The target was a transthyretin/hydroxyisourate hydrolase domain-containing protein from Micromonospora, or possibly one domain of it: MTAPTCTFTRVLTKMEGCRYQMIGVRIIDGASGRPVPGVLVRLDGRDDRGWAPLMSGFTVNDGRLPALEELQVRRGAHQLMFDPSSYFAGLGAVAEYREFTVQIQVREIELDLRMAVYLNAAGFAVYGERG

The starting binder was an antibody Fv: VH: QVQLVQSGAEVKKPGASVKVSCKAFGYNFTFLPMHWVRQAPGQGLEWVGWIQADDGLTRYAQKFQGRVTMTRDTSISTAYMELSRLRSDDTAVYYCARLLFSVDYDYISWGQGTMVTVSS VL: DIQMTQSPSSVSASVGDRVTIACQASQYSFNLLNWYQQRPGKAPQLLIYAADYLESGVPSRFSGSGSGTDFTLTINSLQPEDFATYYCQQIADPLVTFGGGTKLEIK

Predicted starting complex, target first:
């Protein structure tokens, strides 16, 4: 059986009968409950050279990164790296952490991986969301 | 293929305003912010600001705060940069650019540039 | 804000030489540093992304290295077409900054 022909080079076009395997994030201020814009997010995939960058960007006004949601990912190990430091600096706060990384395993049976990320100056929490 | 096509050269007097357009082709315009970068003759690259194409949120370099306004029209996939109260040291080539990298590299591209000349 | 310090501001070299250009960021941020080549009268063109990944179609004589705050662009076996100005750029801060540029002149 051949793999689906939906490649990431066609991420803006969905083929009938294919579903993207995608990763999504939604970043929330743990104190206010409001979405957090301006958080740097980088997605890496694992290859023979180690962690290979797939994309990066900053969360938009609703706390999501739409370009990340359009990227089709392959099965295997991935990591998401988050840097909310610009956000906390804008609040006049200093977090107890600067950046953090969430390693994830993209599996064949999961169609979408969505994460809610809650930020406080003292720490963060990451929860999986069912799509 | 991604293309960013900018409006033509402008000649302005000090105190006037200029509005440069950047029309995007070959991708969903609302997915990525549009950056503006300028370069005075013989000088380096200077970031002016960006606009989020989907909701219109903007960030400007401090140097331009209060003089620059960035807008977009999603129906024609076009971003705009307006710079007011022009001075002779605003003479530069103004570029629109996508500066978010991705694995397919469609997400980093530059417009051809728009020369803005401010002269007495 | 992430400040970028690029050196040298200019360099003269001969065809076949090895040239190294340095860029220092005021803060570490995921090695999200790009290198651009700009020929006179043209828009900048991406050479290297994420510190050490070569853009498609860029000759293998170009390479990037570094981590943390110190980054380099290396051109092995300089060619006549490499006469240009080179810029580093960080994209780890919403307020994008560029290095001051390095003008490469061929002797």
């Amino acid at each position: 059986m051949t793999a689906p022909t939906c490649t990431f080079t066609r991420v803006l076009t969905k083929m009938e009968g294919c579903r993207y395997q995608m990763i999504g994030v939604r970043i929330i201020d743990g104190a206010s409950g409001r979405p957090v814009p301006g958080v740097l997010v980088r997605l890496d995939g694992r290859d023979d050279r180690g962690w290979a960058p797939l994309m990066s960007g900053f969360t938009v006004n609703d706390g999501r990164l739409p370009a990340l949601e359009e990227l089709q990912v392959r099965r295997g190990a991935h990591q998401l790296m988050f840097d909310p430091s610009s956000y906390f600096a804008g609040l006049g706060a200093v977090a107890e952490y600067r950046e953090f990384t969430v390693q994830i395993q993209v599996r064949e049976i999961e169609l979408d991986l969505r994460m809610a990320v809650y930020l406080n100056a003292a720490g963060f929490a990451v929860y999986g969301e069912r799509g | 293929q991604v293309q960013l096509v900018q409006s033509g050269a402008e000649v302005k007097k000090p105190g006037a305003s200029v509005k440069v357009s950047c029309k995007a082709f070959g991708y969903n315009f609302t997915f990525l912010p549009m950056h503006w970068v300028r370069q005075a003759p013989g000088q380096g690259l200077e970031w002016v600001g960006w606009i989020q194409a989907d909701d219109g949120l903007t960030r400007y370099a401090q140097k331009f705060q209060g003089r620059v306004t960035m807008t977009r029209d999603t129906s024609i996939s076009t971003a705009y940069m307006e710079l007011s109260r022009l001075r002779s040291d605003d003479t530069a080539v103004y570029y629109c650019a996508r500066l978010l990298f991705s694995v397919d590299y469609d997400y980093i591209s530059w417009g051809q540039g728009t020369m803005v000349t401010v002269s007495s | 804000d992430i400040q970028m310090t690029q050196s040298p501001s200019s360099v003269s070299a001969s065809v076949g030489d090895r040239v190294t250009i340095a860029c220092q960021a005021s803060q570490y941020s995921f090695n999200l540093l790009n290198w651009y080549q700009q020929r006179p009268g043209k828009a900048p063109q991406l050479l290297i992304y994420a510190a050490d990944y070569l853009e498609s179609g860029v000759p293998s004589r170009f390479s990037g290295s570094g981590s943390g705050t110190d980054f380099t662009l290396t051109i092995n076996s300089l060619q006549p077409e490499d006469f240009a100005t080179y810029y580093c750029q960080q994209i780890a801060d919403p307020l994008v900054t560029f290095g001051g540029g390095t003008k490469l002149e061929i002797k």

Residues are numbered sequentially along each chain, not by an antibody convention. All structures and binding outcomes described here were computed predictions, and none was measured.

The site centered on a target strand running from Pro53 to Val60. In CDR-H3, heavy-chain Phe101 and Val103 made backbone-to-backbone hydrogen bonds with Ser56 and Leu54 of that strand. The light chain covered target Pro53, Phe58 and an adjoining surface that included Leu40, Arg42 and Met81, while CDR-H1 and CDR-H2 reached target Glu70 and Asn61, respectively.

## Mutant 1: light-chain Asn31Leu

Light-chain Asn31, in CDR-L1, only grazed target Arg42. Its replacement by leucine was predicted to weaken binding relative to the starting design, which remained the running best. The mutant could not be placed reliably on the target. Leucine is close to asparagine in size but has no hydrogen-bonding group on its side chain, and it may have been a less suitable neighbor for arginine.

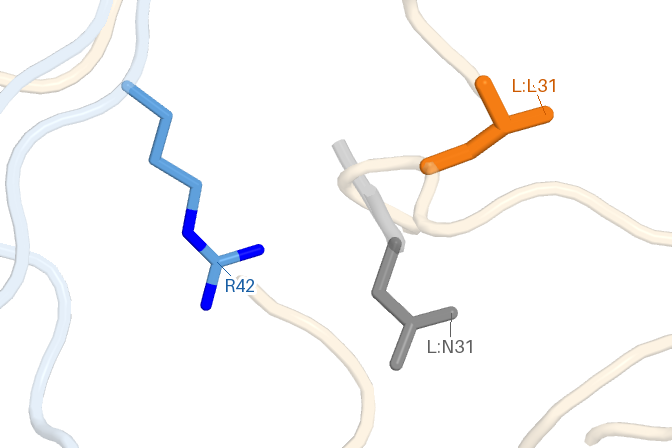
Light-chain Asn31Leu beside target Arg42, with the old side chain in gray, the new one in orange and the target residue in blue. Only one of the repeated predictions is pictured each time, with dashes for its possible hydrogen bonds; only those that persist from model to model count as bonds in the text.

## Mutant 2: heavy-chain Phe31Trp; light-chain Tyr49Leu and Pro94Gly

Heavy-chain Phe31 in CDR-H1 lay against target Glu70, and light-chain Pro94 in CDR-L3 against target Phe58. Light-chain Tyr49, a framework residue, had no consistent partner. The combination was computed to be unfavorable and was dropped. Its binding geometry was uncertain. A bulkier ring in CDR-H1 or a more flexible CDR-L3 could have contributed, but the three effects could not be separated.

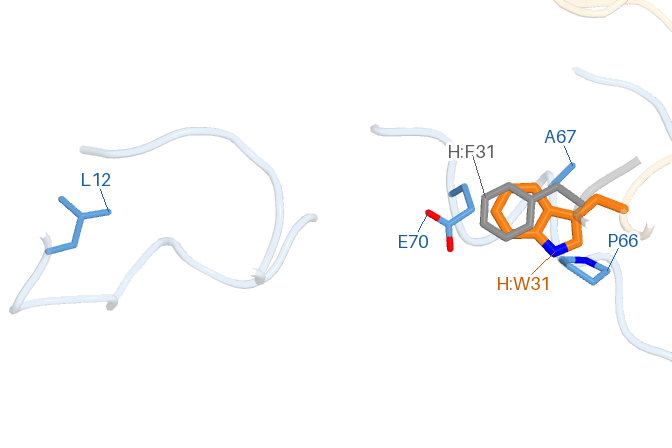
Heavy-chain Phe31Trp with target Leu12, Pro66, Ala67 and Glu70.

## Mutant 3: heavy-chain Ser102His

Heavy-chain Ser102 sat between the two strand-pairing residues of CDR-H3 and touched target Met55. With histidine there, predicted affinity increased, and the mutant became the running best. The histidine kept the Met55 contact, reached target Ala67 and Leu71, and formed a hydrogen bond to the Ala67 backbone. Its imidazole offers both a flat packing face and polar nitrogens, and it probably bridged a gap between strand and helix that serine was too short to span.

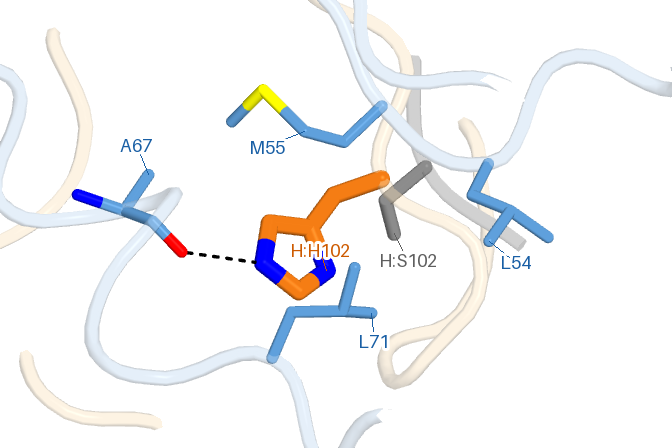
Heavy-chain Ser102His among target Leu54, Met55, Ala67 and Leu71.

## Mutant 4: heavy-chain Asp104Asn

In the new running best, heavy-chain Asp104 of CDR-H3 made only glancing contact with target Glu70, Leu71 and Gln72. Converting its acid to an amide was predicted to be neutral, and aspartate was retained. The asparagine settled against target Leu71, but this contact and the loss of charge apparently brought no net advantage.

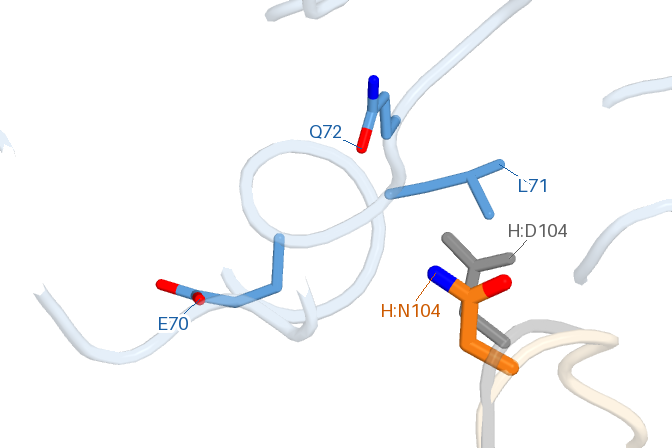
Heavy-chain Asp104Asn near target Glu70, Leu71 and Gln72.

## Mutant 5: heavy-chain Phe31His and His102Trp; light-chain Tyr53Val

Heavy-chain Phe31 now rested on target Pro66 and Glu70, and heavy-chain His102 lay among target Met55, Ala67 and Leu71. Light-chain Tyr53 in CDR-L2 covered target Arg49, Ala52 and Pro53 and hydrogen-bonded to the Trp51 backbone. This mutant was a far poorer predicted binder than the running best. No dependable complex emerged. Tryptophan may have been too large for the histidine's niche, and valine could not supply the tyrosine's side-chain hydrogen bond, although neither replacement was tested alone.

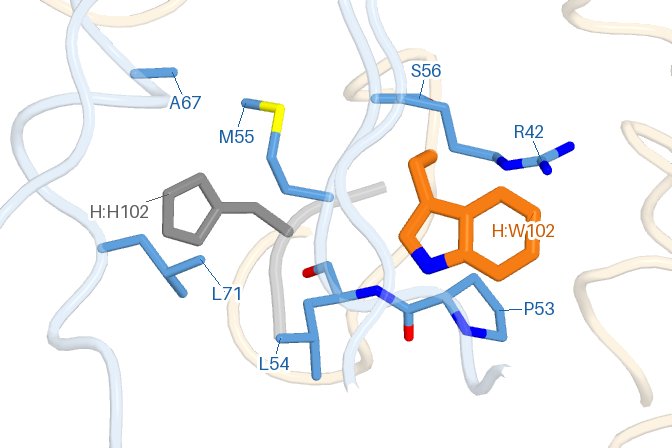
Heavy-chain His102Trp laid onto the earlier design's pose, with target residues including Met55, Ala67 and Leu71.

## Mutant 6: heavy-chain Phe31Ala

This replacement removed the CDR-H1 ring that lay on the target helix at Pro66 and Glu70. It was predicted to strengthen binding and joined heavy-chain His102 in the running best.

The alanine still touched target Glu70 and made a backbone-to-backbone hydrogen bond with target Ala67. Elsewhere, heavy-chain Asn28 gained packing and a hydrogen bond with target Glu70, and heavy-chain Gln52 bonded to the backbone of target Phe58, although light-chain Pro94 lost its contact with that residue. The ring had probably held the loop away from the helix, so that a smaller side chain allowed a closer fit.

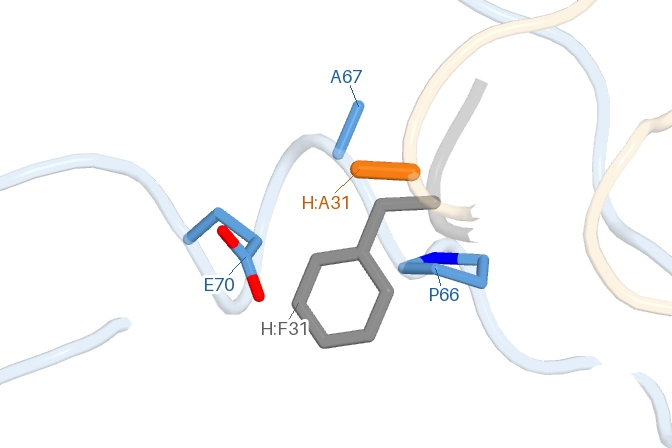
Heavy-chain Phe31Ala beside target Pro66, Ala67 and Glu70.

## Mutant 7: light-chain Asp93Gly

Light-chain Asp93 in CDR-L3 lay against target Ser86 and hydrogen-bonded to its side chain and to the backbone of Ser85 and Ser86. It also sat near the like charge of target Asp83. Glycine left predicted affinity about the same and was not carried forward. It merely brushed target Leu40, Phe58 and Asp83. Relief of charge repulsion may have offset the lost hydrogen bonds.

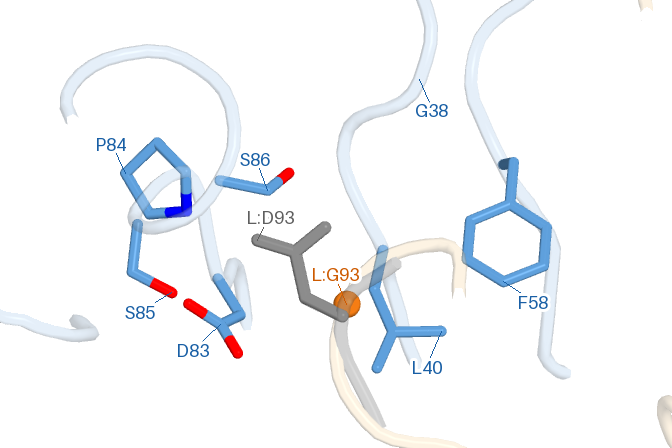
Light-chain Asp93Gly with target residues including Asp83, Ser85 and Ser86.

## Mutant 8: heavy-chain Asp55Arg

Heavy-chain Asp55 in CDR-H2 nestled against the target loop residue Asn61, hydrogen-bonding to both its side chain and its backbone. Arginine was predicted to be strongly deleterious, and the running best stood. The bound arrangement could not be modelled with confidence. A short hydrogen-bond acceptor had become a long, positively charged donor, which probably could not reproduce those bonds and may have been repelled by nearby target Arg64.

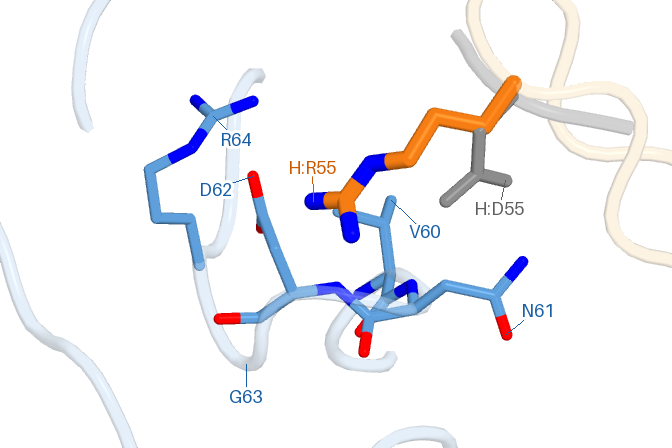
Heavy-chain Asp55Arg superimposed on the earlier design's pose, beside target Val60 through Arg64.

## Mutant 9: heavy-chain Asp54Met, Asp55Thr and His102Val

Heavy-chain Asp54 in CDR-H2 formed a salt bridge with target Arg64 and touched target Pro66. Heavy-chain Asp55 and His102 held their hydrogen bonds to target Asn61 and Ala67, respectively. When all three were replaced, predicted affinity decreased sharply from that of the running best. The new contacts were unresolved. Disturbing polar interactions in two loops at once was a plausible cause, with no single replacement identifiable as responsible.

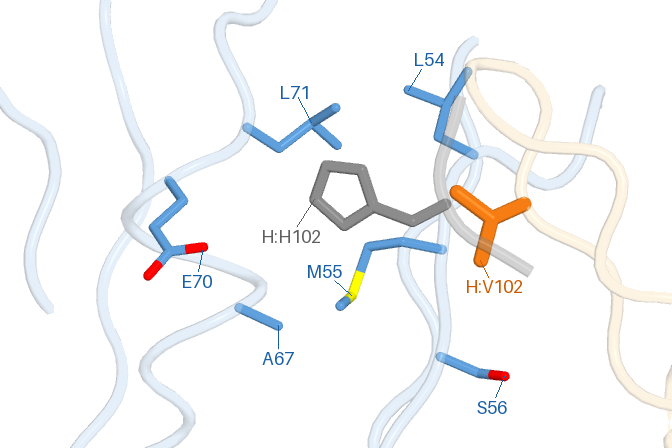
Heavy-chain His102Val with target residues including Met55, Ala67 and Leu71.

## Mutant 10: light-chain Tyr53Asp

Light-chain Tyr53 lay over target Ala52 and Pro53 and hydrogen-bonded to the backbone of target Trp51. Aspartate at this CDR-L2 position was computed to be highly unfavorable and was rejected. There was no trustworthy structure to inspect, but the side chain may have been too short to preserve packing against the proline.

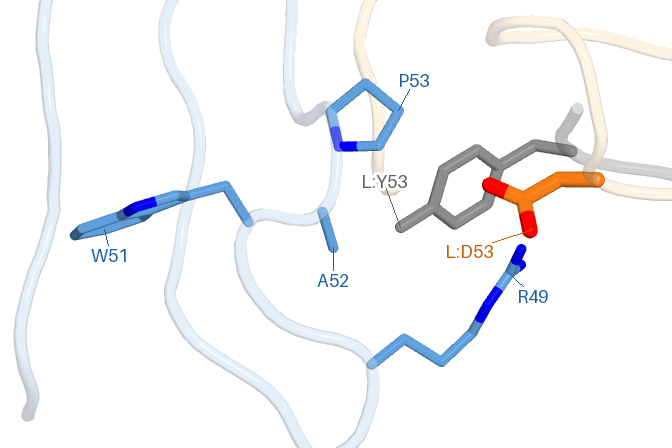
Light-chain Tyr53Asp laid onto the earlier design's pose, with target Arg49, Trp51, Ala52 and Pro53.

## Mutant 11: heavy-chain Leu100Ser and Phe101Ser; light-chain Tyr28Ser

In CDR-H3, heavy-chain Leu100 covered target Ser56 through Phe58, and heavy-chain Phe101 covered target Arg42 and Pro53 through Ser56. Light-chain Tyr28 in CDR-L1 leaned on target Arg98 and bonded to it through its own backbone. The three serines were predicted to weaken binding greatly, leaving the running best unchanged.

Heavy-chain Ser101 kept the backbone hydrogen bond to target Ser56 but lost the packing, and heavy-chain Ser100 scarcely reached the strand. Light-chain Ser28 had no stable contact, and heavy-chain Asp104 lost a hydrogen bond to the backbone of target Gln72. Backbone pairing evidently survived, which suggested that it was insufficient without the packing of large side chains.

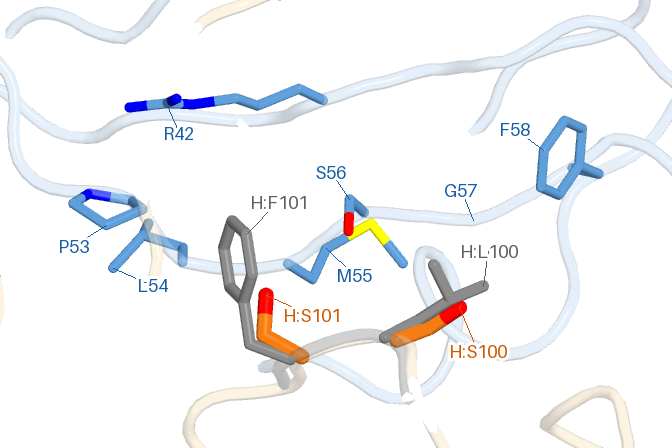
Heavy-chain Leu100Ser and Phe101Ser with target Arg42 and Pro53 through Phe58.

## Mutant 12: heavy-chain Asp54Ala, His102Asp and Asp104Glu

Heavy-chain Asp54 was paired with target Arg64, while heavy-chain His102 and Asp104 bonded to the target backbone at Ala67 and Gln72. The mutant was a poorer predicted binder and was set aside. All three new residues made only marginal contacts. Heavy-chain Ala31 also lost its packing with target Glu70, as did light-chain Pro94 with target Ser86. The interface seemed to have loosened broadly, though each replacement's share was unknown.

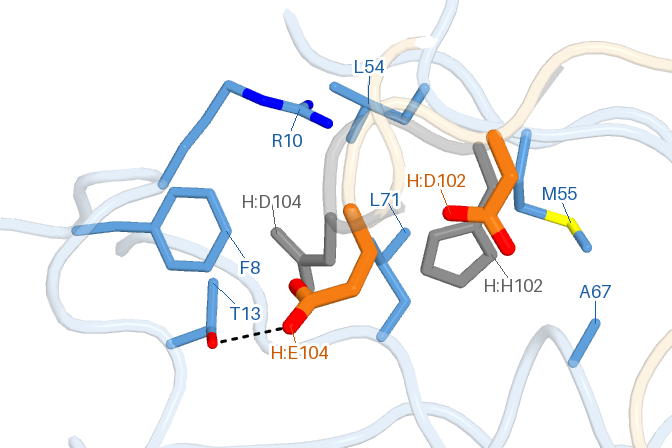
Heavy-chain His102Asp and Asp104Glu with target residues including Arg10, Met55, Ala67 and Leu71.

## Mutant 13: heavy-chain Asn28Asp; light-chain Tyr49Trp and Ile91Leu

Heavy-chain Asn28 in CDR-H1 touched and hydrogen-bonded to target Glu70. In the light chain, framework Tyr49 now met target Pro53, and Ile91 of CDR-L3 met target Phe58. Together the replacements were predicted to be severely deleterious, and none was kept.

The tryptophan preserved the Pro53 contact, but the leucine only skimmed target Leu40 and Phe58, and the aspartate put a negative charge beside Glu70. Heavy-chain Asp54 lost its interactions with target Arg64 and Pro66, and heavy-chain Phe101 its contact with target Arg42. Repulsion between the two carboxylates was a likely contributor, although it was not isolated.

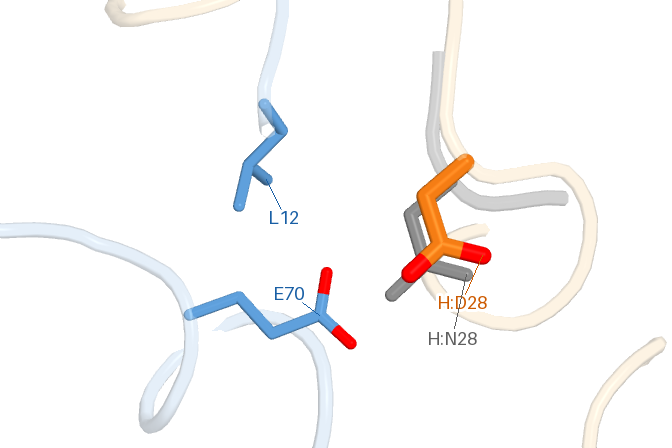
Heavy-chain Asn28Asp near target Leu12 and Glu70.

## Mutant 14: heavy-chain Asp54Tyr and Leu100Tyr; light-chain Tyr53Glu

Heavy-chain Asp54 engaged target Arg64 and Pro66, heavy-chain Leu100 lay along target Ser56 through Phe58, and light-chain Tyr53 contacted target Trp51 through Pro53. This combination was predicted to be beneficial and became the running best.

Heavy-chain Tyr54 exchanged the salt bridge for hydrogen bonds to target Asp62 and Arg64 and spread across Val60, Asp62 and Pro66. Heavy-chain Tyr100 stayed on target Gly57 and Phe58. Light-chain Glu53 still reached target Pro53, perhaps because it is one methylene longer than aspartate.

Heavy-chain Ala31 gained contact with target Pro66, and light-chain Pro94 returned to target Phe58, where heavy-chain Trp50 lost packing and heavy-chain Gln52 a hydrogen bond. Target Arg42 bonded to light-chain Asn31 instead of the light-chain Phe30 backbone. The broader contacts of Tyr54 offered one explanation, but the gain could be assigned only to the whole set, which might have concealed a costly replacement.

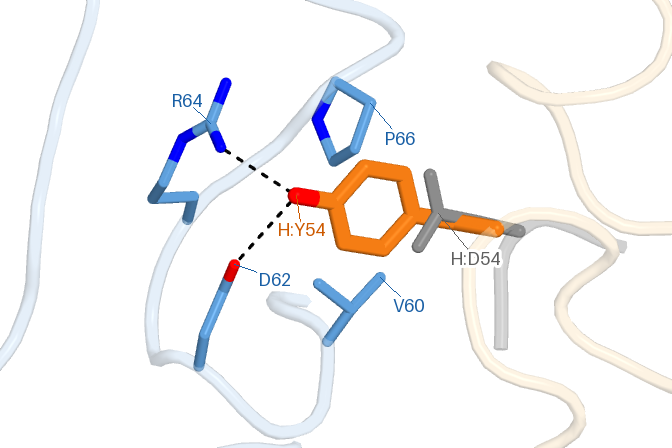
Heavy-chain Asp54Tyr with target Val60, Asp62, Arg64 and Pro66.

## The resulting interface

Mutant 14 was the best overall and a far better predicted binder than the start. It carried heavy-chain Phe31Ala, Asp54Tyr, Leu100Tyr and Ser102His, with light-chain Tyr53Glu.

Its sequence was: VH: QVQLVQSGAEVKKPGASVKVSCKAFGYNFTALPMHWVRQAPGQGLEWVGWIQAYDGLTRYAQKFQGRVTMTRDTSISTAYMELSRLRSDDTAVYYCARLYFHVDYDYISWGQGTMVTVSS VL: DIQMTQSPSSVSASVGDRVTIACQASQYSFNLLNWYQQRPGKAPQLLIYAADELESGVPSRFSGSGSGTDFTLTINSLQPEDFATYYCQQIADPLVTFGGGTKLEIK

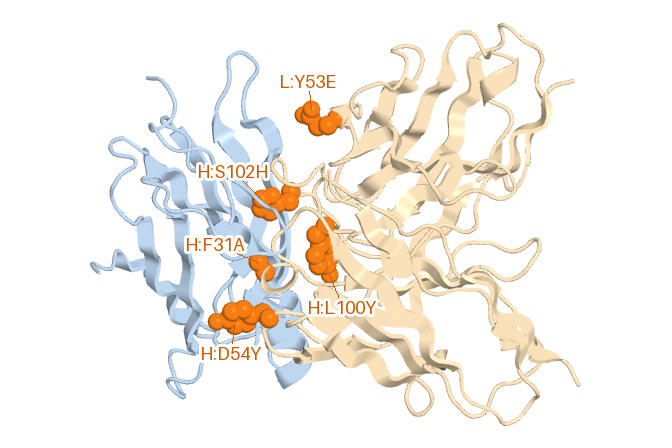
The whole final complex, with the target in pale blue, the binder in pale orange and side chains that differ from the start as orange spheres.

The predictions favored a CDR-H3 that paired with the target strand through the backbone of heavy-chain residues 101 and 103 and covered it with large hydrophobic or aromatic side chains at 100 and 101. The clearest preferences, each shown by a single replacement, were histidine at heavy-chain 102 and a small residue at heavy-chain 31, both bonding to the backbone of target Ala67. Aspartate at heavy-chain 55 suited target Asn61, and asparagine at light-chain 31 suited target Arg42. Evidence from combinations also supported tyrosine at heavy-chain 54 and a neutral amide at heavy-chain 28. Light-chain 53 appeared to need enough length to reach target Pro53, whereas heavy-chain 104 and light-chain 93 each tolerated loss of their charge.

The predictions disfavored arginine at heavy-chain 55, aspartate at light-chain 53, leucine at light-chain 31 and bulky rings at heavy-chain 31. Less directly, they argued against placing an acid at heavy-chain 28 beside target Glu70 and against trimming the side chains that covered the strand.